The target is Spermatogenesis-associated protein 20-like TRX domain-containing protein.

Target sequence: MTNRLAREPSPYLRQHADNPVDWYPWGDEAFRKAREEDKPLFVSVGYATCHWCHVMERESFGDDEAAALLNDVCVPVKVDREERPDVDGLLMAVSQVMNGSGGWPLNVLLTPAGLPFFAATYLPKRDLRACLWS

Starting minibinder: NPVDLTGMSLDEANLALARLMIAFYRARDQYTEEDYEDAIADFRDEAERNGWRMIRLGPGLPQLEEQ

The predicted pose of the binder on its target:
């Protein structure tokens, strides 16, 4: 079963088209869904040759249980930094302010209004589940 | 006092914007949505004075680019 990333021009985004996560590309539709359902956006930024991006994809985003939790509690959004360096730049700045560091994969939680309240780089499945439960 | 972006690089301006956004989240019990919109408008005006355009690349997230 494929998600809507299958139609994206980014090879990195299409690589996630078969994940059980109900991914949105960055755009108005994702933010509208977040507002309508009163859910945060889980924004994950990476790129095609990023090793740890692929590890997280395989371990977490490809896992049915973790994906079901993501789909239930948030609007998941996947961003290719090579396609959207503007989004990457701002969210990386958020990570620098919150954590003193940054890197890829970059994972950020936003309110439906776009206010960031969580940022982390690579998260193993256990830490991802803990983040989403709170 | 409004944020002063004079002499900043784009990276430095993004840090200033990120600090503003994080501060509004942390103080969310003490402000209205209108207060946040006003602060963003002030930030946009300062960015424009320094050669950047603030655009919204989604309904909820302000972003900067060079003019």
């Amino acid at each position: 079963m494929t998600n809507r990333l299958a139609r994206e021009p980014s090879p990195y985004l299409r690589q996630h088209a078969d994940n059980p996560v109900d991914w949105y590309p960055w755009g108005d539709e994702a933010f509208r869904k977040a507002r309508e359902e009163d859910k945060p956006l889980f924004v994950s930024v990476g790129y095609a040759t990023c090793h740890w991006c692929h590890v997280m994809e395989r371990e977490s985003f490809g896992d049915d249980e973790a994906a079901a939790l993501l789909n239930d509690v948030c609007v998941p959004v996947k961003v290719d930094r090579e396609e959207r360096p503007d989004v990457d730049g701002l969210l990386m700045a958020v990570s620098q302010v919150m954590n003193g560091s940054g890197g890829w994969p970059l994972n950020v939680l936003l309110t439906p209004a776009g206010l960031p309240f969580f940022a982390a780089t690579y998260l193993p499945k256990r830490d991802l589940r803990a983040c989403l439960w709170s | 006092n409004p944020v002063d972006l004079t002499g900043m690089s784009l990276d430095e301006a993004n840090l200033a914007l990120a600090r503003l956004m994080i501060a509004f989240y942390r103080a969310r019990d003490q402000y209205t949505e209108e207060d946040y919109e006003d602060a963003i408008a002030d930030f946009r005006d300062e960015a424009e004075r320094n050669g950047w355009r603030m655009i919204r690349l989604g309904p909820g997230l302000p972003q900067l680019e060079e003019q």

Every structure here is predicted, and every outcome is computed from those structures rather than measured.

## Step 1: Position 21

Changing M to L at position 21, in the binder's first helix, leaves the ranking about the same. Both side chains rest against target P116, so either hydrophobic shape seems to serve. The starting sequence remains the working design.

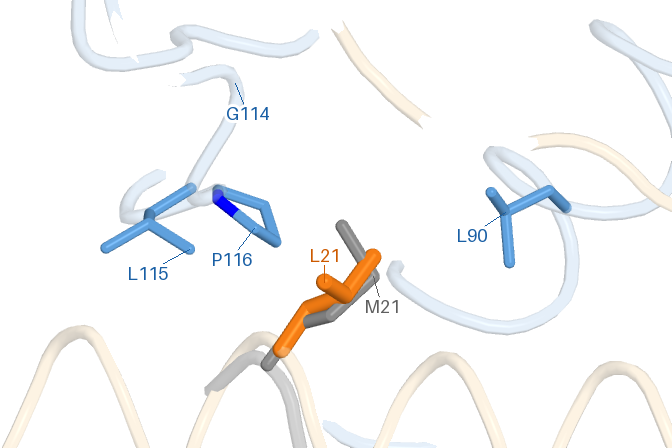
M to L at position 21 near target L90, G114, L115 and P116, with the old side chain gray, the new one orange and target residues blue. Here and below, any dashes link polar atoms that lie close in one sampled model; the text follows the consensus of the predictions, so the two can differ.

## Step 2: Position 60

With G to I at position 60, the predicted effect is neutral. The loop glycine only grazes the target, whereas isoleucine lies against target R35 and A113. Binder L57, L61 and Q63 each lose a contact, which may cancel that gain. Glycine stays.

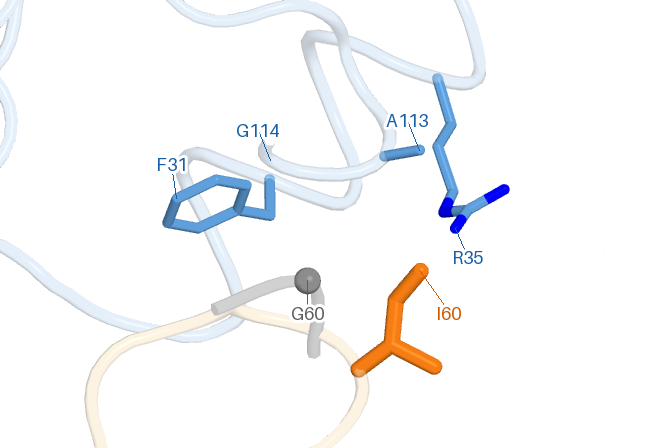
G to I at position 60, with target F31, R35, A113 and G114.

## Step 3: Position 14

N to L at position 14 ranks level with the working design and is not kept. Asparagine sits against target L90, while leucine only brushes that area. A more hydrophobic side chain does not automatically pack more closely.

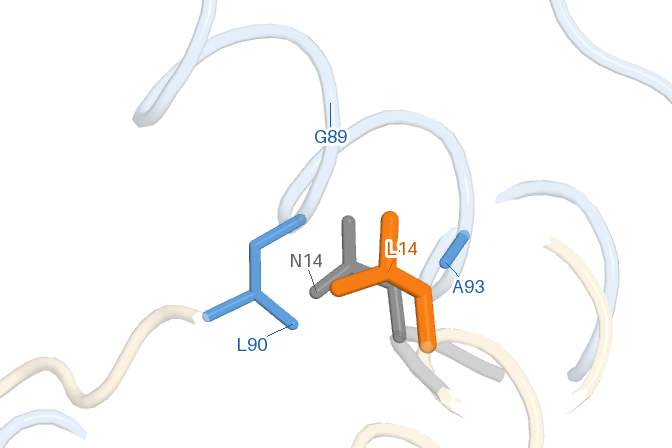
N to L at position 14, with target G89, L90 and A93.

## Step 4: Positions 22 and 57

Together, I to L at position 22 and L to M at position 57 make little difference by the score. Binder L22 keeps target V97 and M98 but trades V94 for P116. Position 57 loses its steady contacts, including a backbone hydrogen bond to target W26. A new salt bridge between binder E33 and target R35 may compensate. Neither mutation is retained.

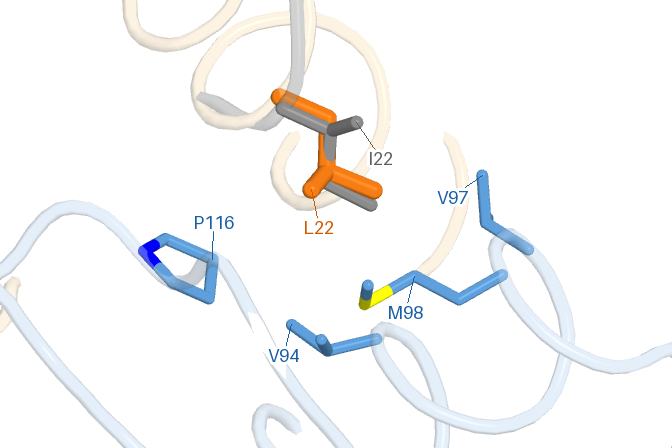
I to L at position 22, with target V94, V97, M98 and P116.

## Step 5: Positions 15, 61 and 63

This step combines L to F at position 15, L to E at position 61 and Q to W at position 63, and is computed to be neutral. Phenylalanine reaches beyond target A93 to Q96 and V97. Meanwhile, position 61 loses target L90, and position 63 gains target W26 but gives up its hydrogen bond to the V87 backbone. Gains and losses plausibly balance, and the working design stands.

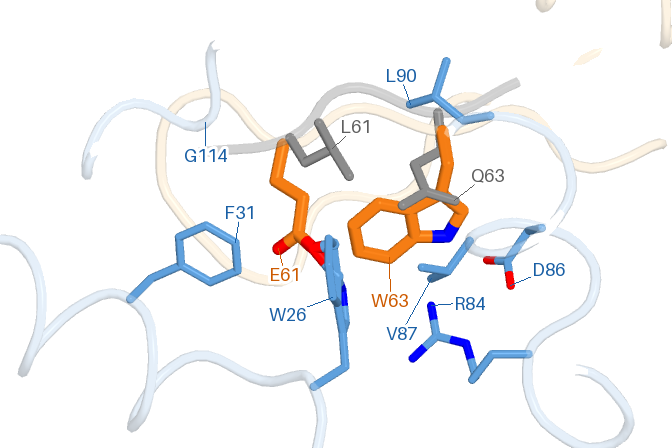
Q to W at position 63 and L to E at position 61, with target residues including W26, D86, V87 and L90.

## Step 6: Position 25

Y to L at position 25 ranks far lower and is discarded. The tyrosine reaches from the first helix to target T111, L115 and F117, but the leucine variant cannot be placed reliably on the target. This patch probably needs the reach and broad face of an aromatic ring.

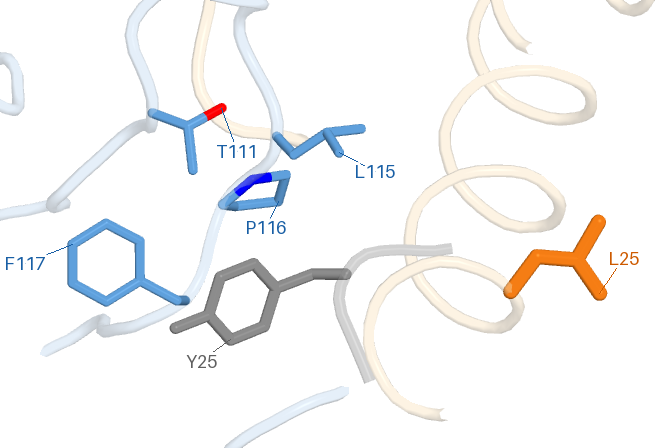
Y to L at position 25, overlaid on the earlier design's pose, with target T111, L115, P116 and F117.

## Step 7: Positions 18 and 58

For A to M at position 18 with G to R at position 58, the predicted effect is strongly negative. Beforehand, the alanine fits against target A93 and V94, and the glycine skims target D28. Afterward, no dependable binding arrangement emerges. Both mutations add bulk, so crowding is plausible, but neither can be blamed alone. Both are dropped.

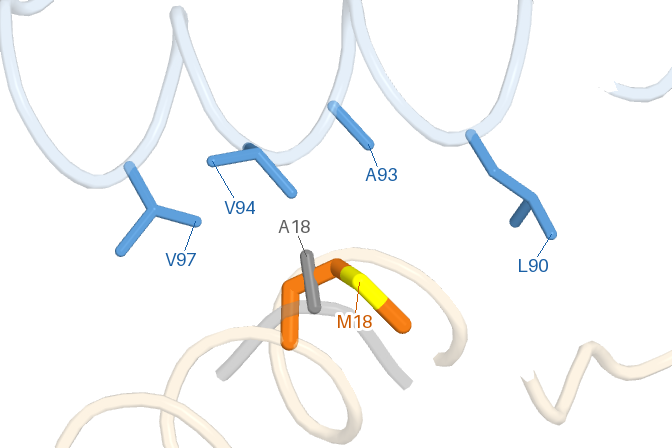
A to M at position 18, with target L90, A93, V94 and V97.

## Step 8: Positions 24, 30 and 52

F to Q at position 24, Q to R at position 30 and W to F at position 52 are jointly superior by the score. Glutamine settles against target L115, which phenylalanine hardly reaches. Positions 30 and 52 have no consistent target contact before or after. Elsewhere, binder L61 gains target F31 and G114, and binder L57 gains V87, while some other contacts disappear. The benefit may therefore be indirect. All three mutations enter the working design.

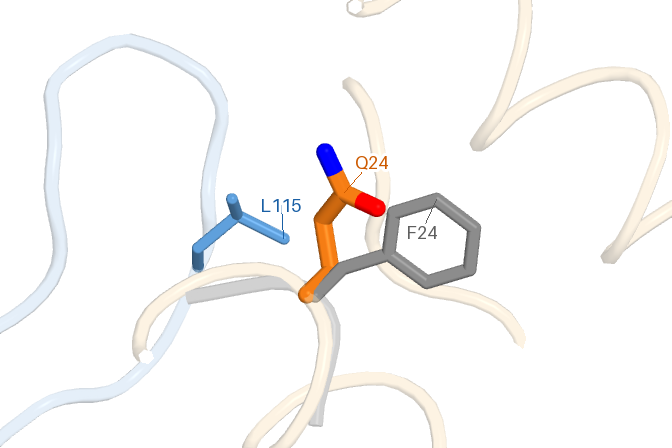
F to Q at position 24, with target L115.

## Step 9: Position 9

S to T at position 9 is computed to be unfavorable, so serine stays. Neither residue engages the target steadily from this loop, and binder L61 and Q63 actually gain contacts. The interface does not explain the decline.

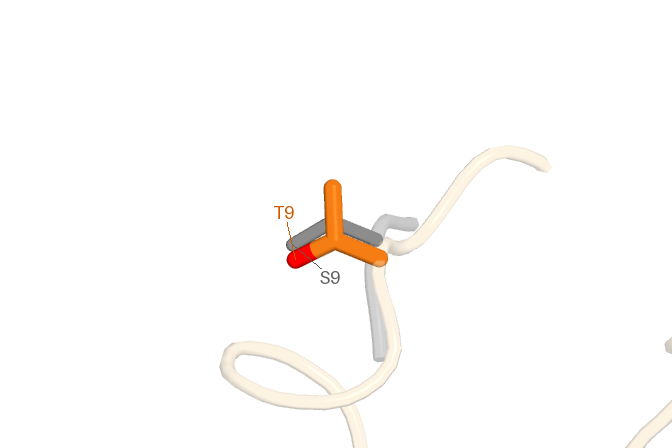
S to T at position 9, with no target residue near enough to draw.

## Step 10: Position 24

Reverting Q to F at position 24 leaves the ranking essentially unchanged. Here both residues lie against target L115. This suggests that the gain in step 8 owes more to position 30, position 52 or both. The working design keeps Q24.

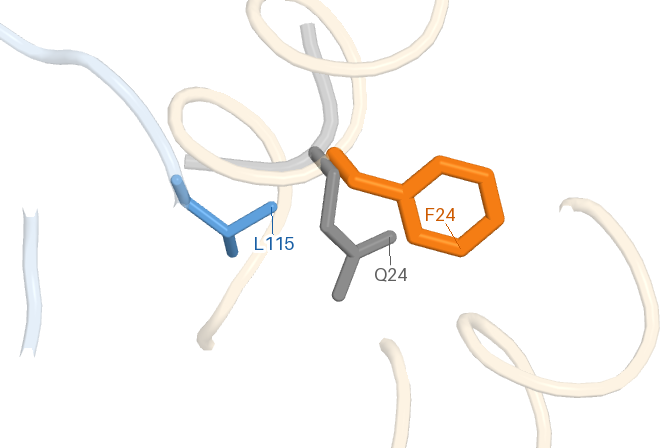
Q to F at position 24, with target L115.

## Step 11: Positions 15, 21 and 24

Combining L to K at position 15, M to Q at position 21 and Q to F at position 24 is inferior by the score. Position 15 shifts from target A93 to Q96 and V97, position 21 still meets target P116, and position 24 only grazes target L115. Binder I22 also loses target V94.

Since the reversion at 24 is neutral alone, a likely cost is putting polar side chains at 15 and 21, beside a largely hydrophobic surface. Their effects cannot be separated, and nothing is carried forward.

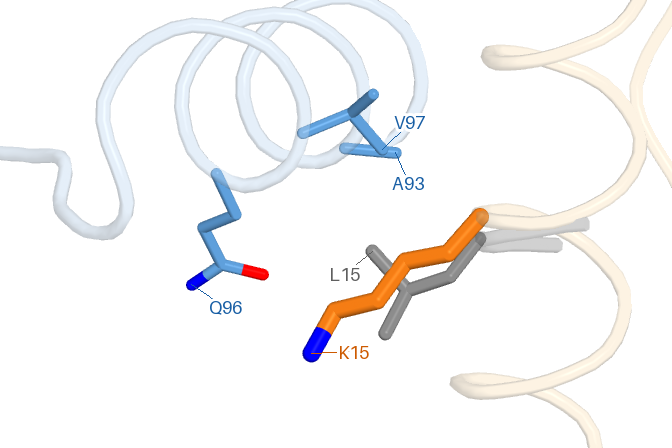
L to K at position 15, with target A93, Q96 and V97.

## Step 12: Positions 55 and 63

I to L at position 55 with Q to R at position 63 ranks higher, and both join the working design. Position 55 has no lasting target contact either way. At 63, glutamine's hydrogen bond to the target D86 backbone gives way to one from arginine to the G89 backbone. Arginine also lies along target G89 and L90, and binder M21 gains L90.

A long side chain with a hydrogen-donating tip seems to suit this site, although the contribution of position 55 is not isolated.

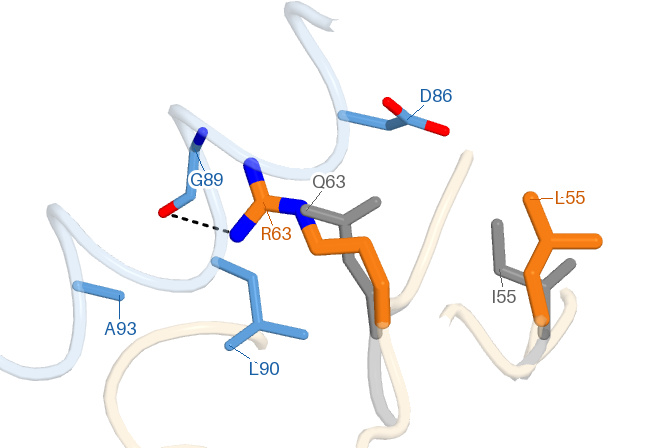
Q to R at position 63 and I to L at position 55, with target D86, G89, L90 and A93.

## Step 13: Position 58

The predicted effect of G to I at position 58 is negative. Isoleucine adds contacts with target G27 and F31, but binder L61 loses F31, and binder R63 loses both its packing and its hydrogen bond with target G89. The bulk may displace more useful neighbors, so glycine is retained.

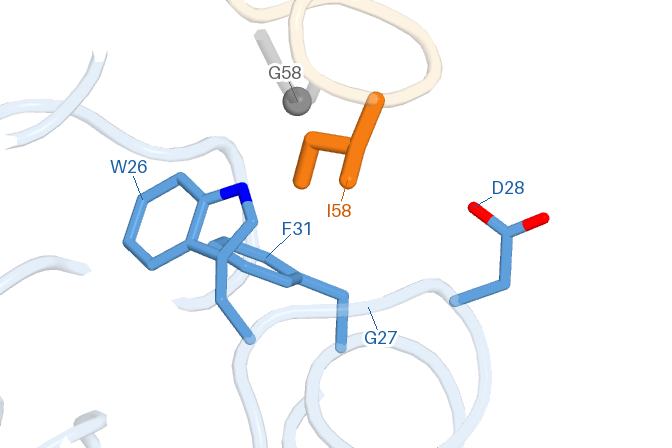
G to I at position 58, with target W26, G27, D28 and F31.

## Step 14: Position 59

P to K at position 59 is far inferior by the score and is set aside. Lysine touches target F31 as proline does, yet binder L61 loses F31 and binder R63 loses its hydrogen bond to target G89. Proline's rigidity may hold the loop in a shape that positions the following strand.

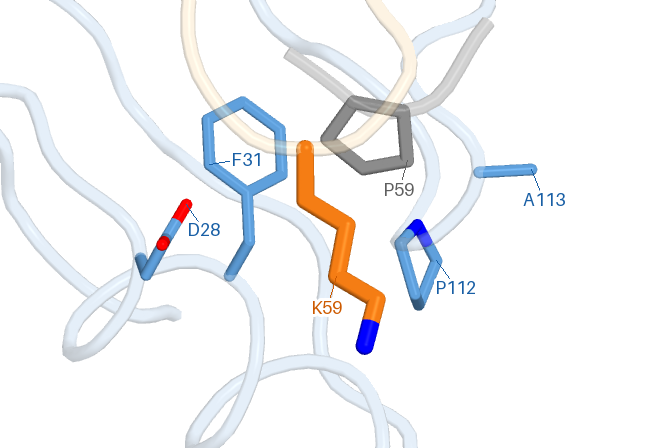
P to K at position 59, with target D28, F31, P112 and A113.

## Step 15: Position 36

Y to W at position 36, in the binder's second helix, is computed to be highly unfavorable. Both rings meet target L115, while binder R63 gains target D86 and loses its hydrogen bond to G89. The larger ring may shift how the binder sits, though these contacts hardly explain so large a drop. Tyrosine stays.

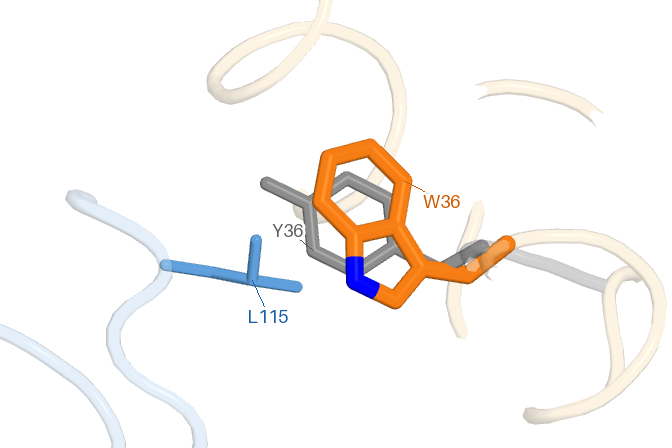
Y to W at position 36, with target L115.

## Step 16: Position 62

P to F at position 62 has a positive predicted effect and is adopted. Both residues make only glancing contact with target L90, but binder L15 gains target Q96 and binder P59 gains target A113. Replacing a proline may let the second strand adopt a better backbone shape, making the benefit indirect.

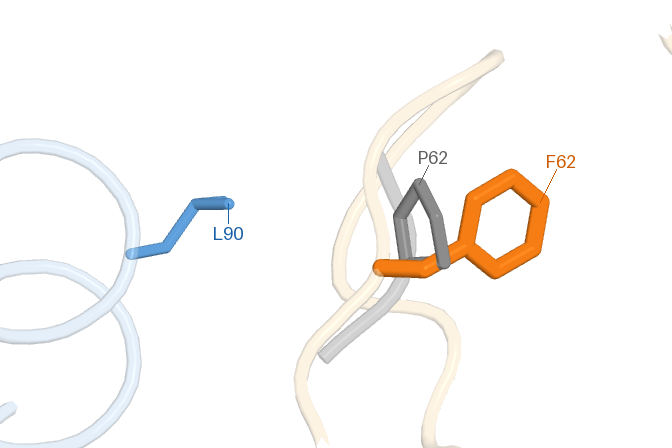
P to F at position 62, with target L90.

## The resulting design

The best design overall comes from step 16 and ranks far higher than the start, with a confidently predicted interface. It carries the new residues Q24, R30, F52, L55, F62 and R63.

Final sequence: NPVDLTGMSLDEANLALARLMIAQYRARDRYTEEDYEDAIADFRDEAERNGFRMLRLGPGLFRLEEQ

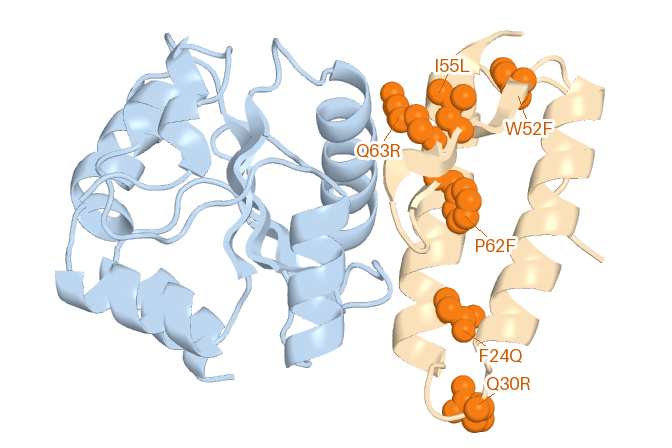
The final complex, with the target pale blue, the binder pale orange and side chains that differ from the start as orange spheres.

The predictions favor a largely hydrophobic helix face against the target surface formed by L90, A93, V94, V97, M98 and P116. Binder L15, A18, M21 and I22 supply it, with R19 alongside, and leucine also serves at 21. They favor tyrosine at binder position 25, against target T111, L115 and F117, and at 36, against target L115. Position 24 accepts glutamine or phenylalanine.

In the binder's strands and their connecting loop, the favored arrangement has L57 making a backbone hydrogen bond to target W26, glycine at 58, and P59 and L61 against target F31. Phenylalanine is preferred to proline at 62, and arginine at 63 reaches the target G89 backbone.

The predictions argue against leucine at 25, tryptophan at 36, lysine at 59, threonine at 9 and bulk at 58. Enlarging A18 or making 15 and 21 polar also looks risky, though that evidence comes only from combined mutations. Extra contacts alone are a poor guide, especially when neighboring residues lose theirs.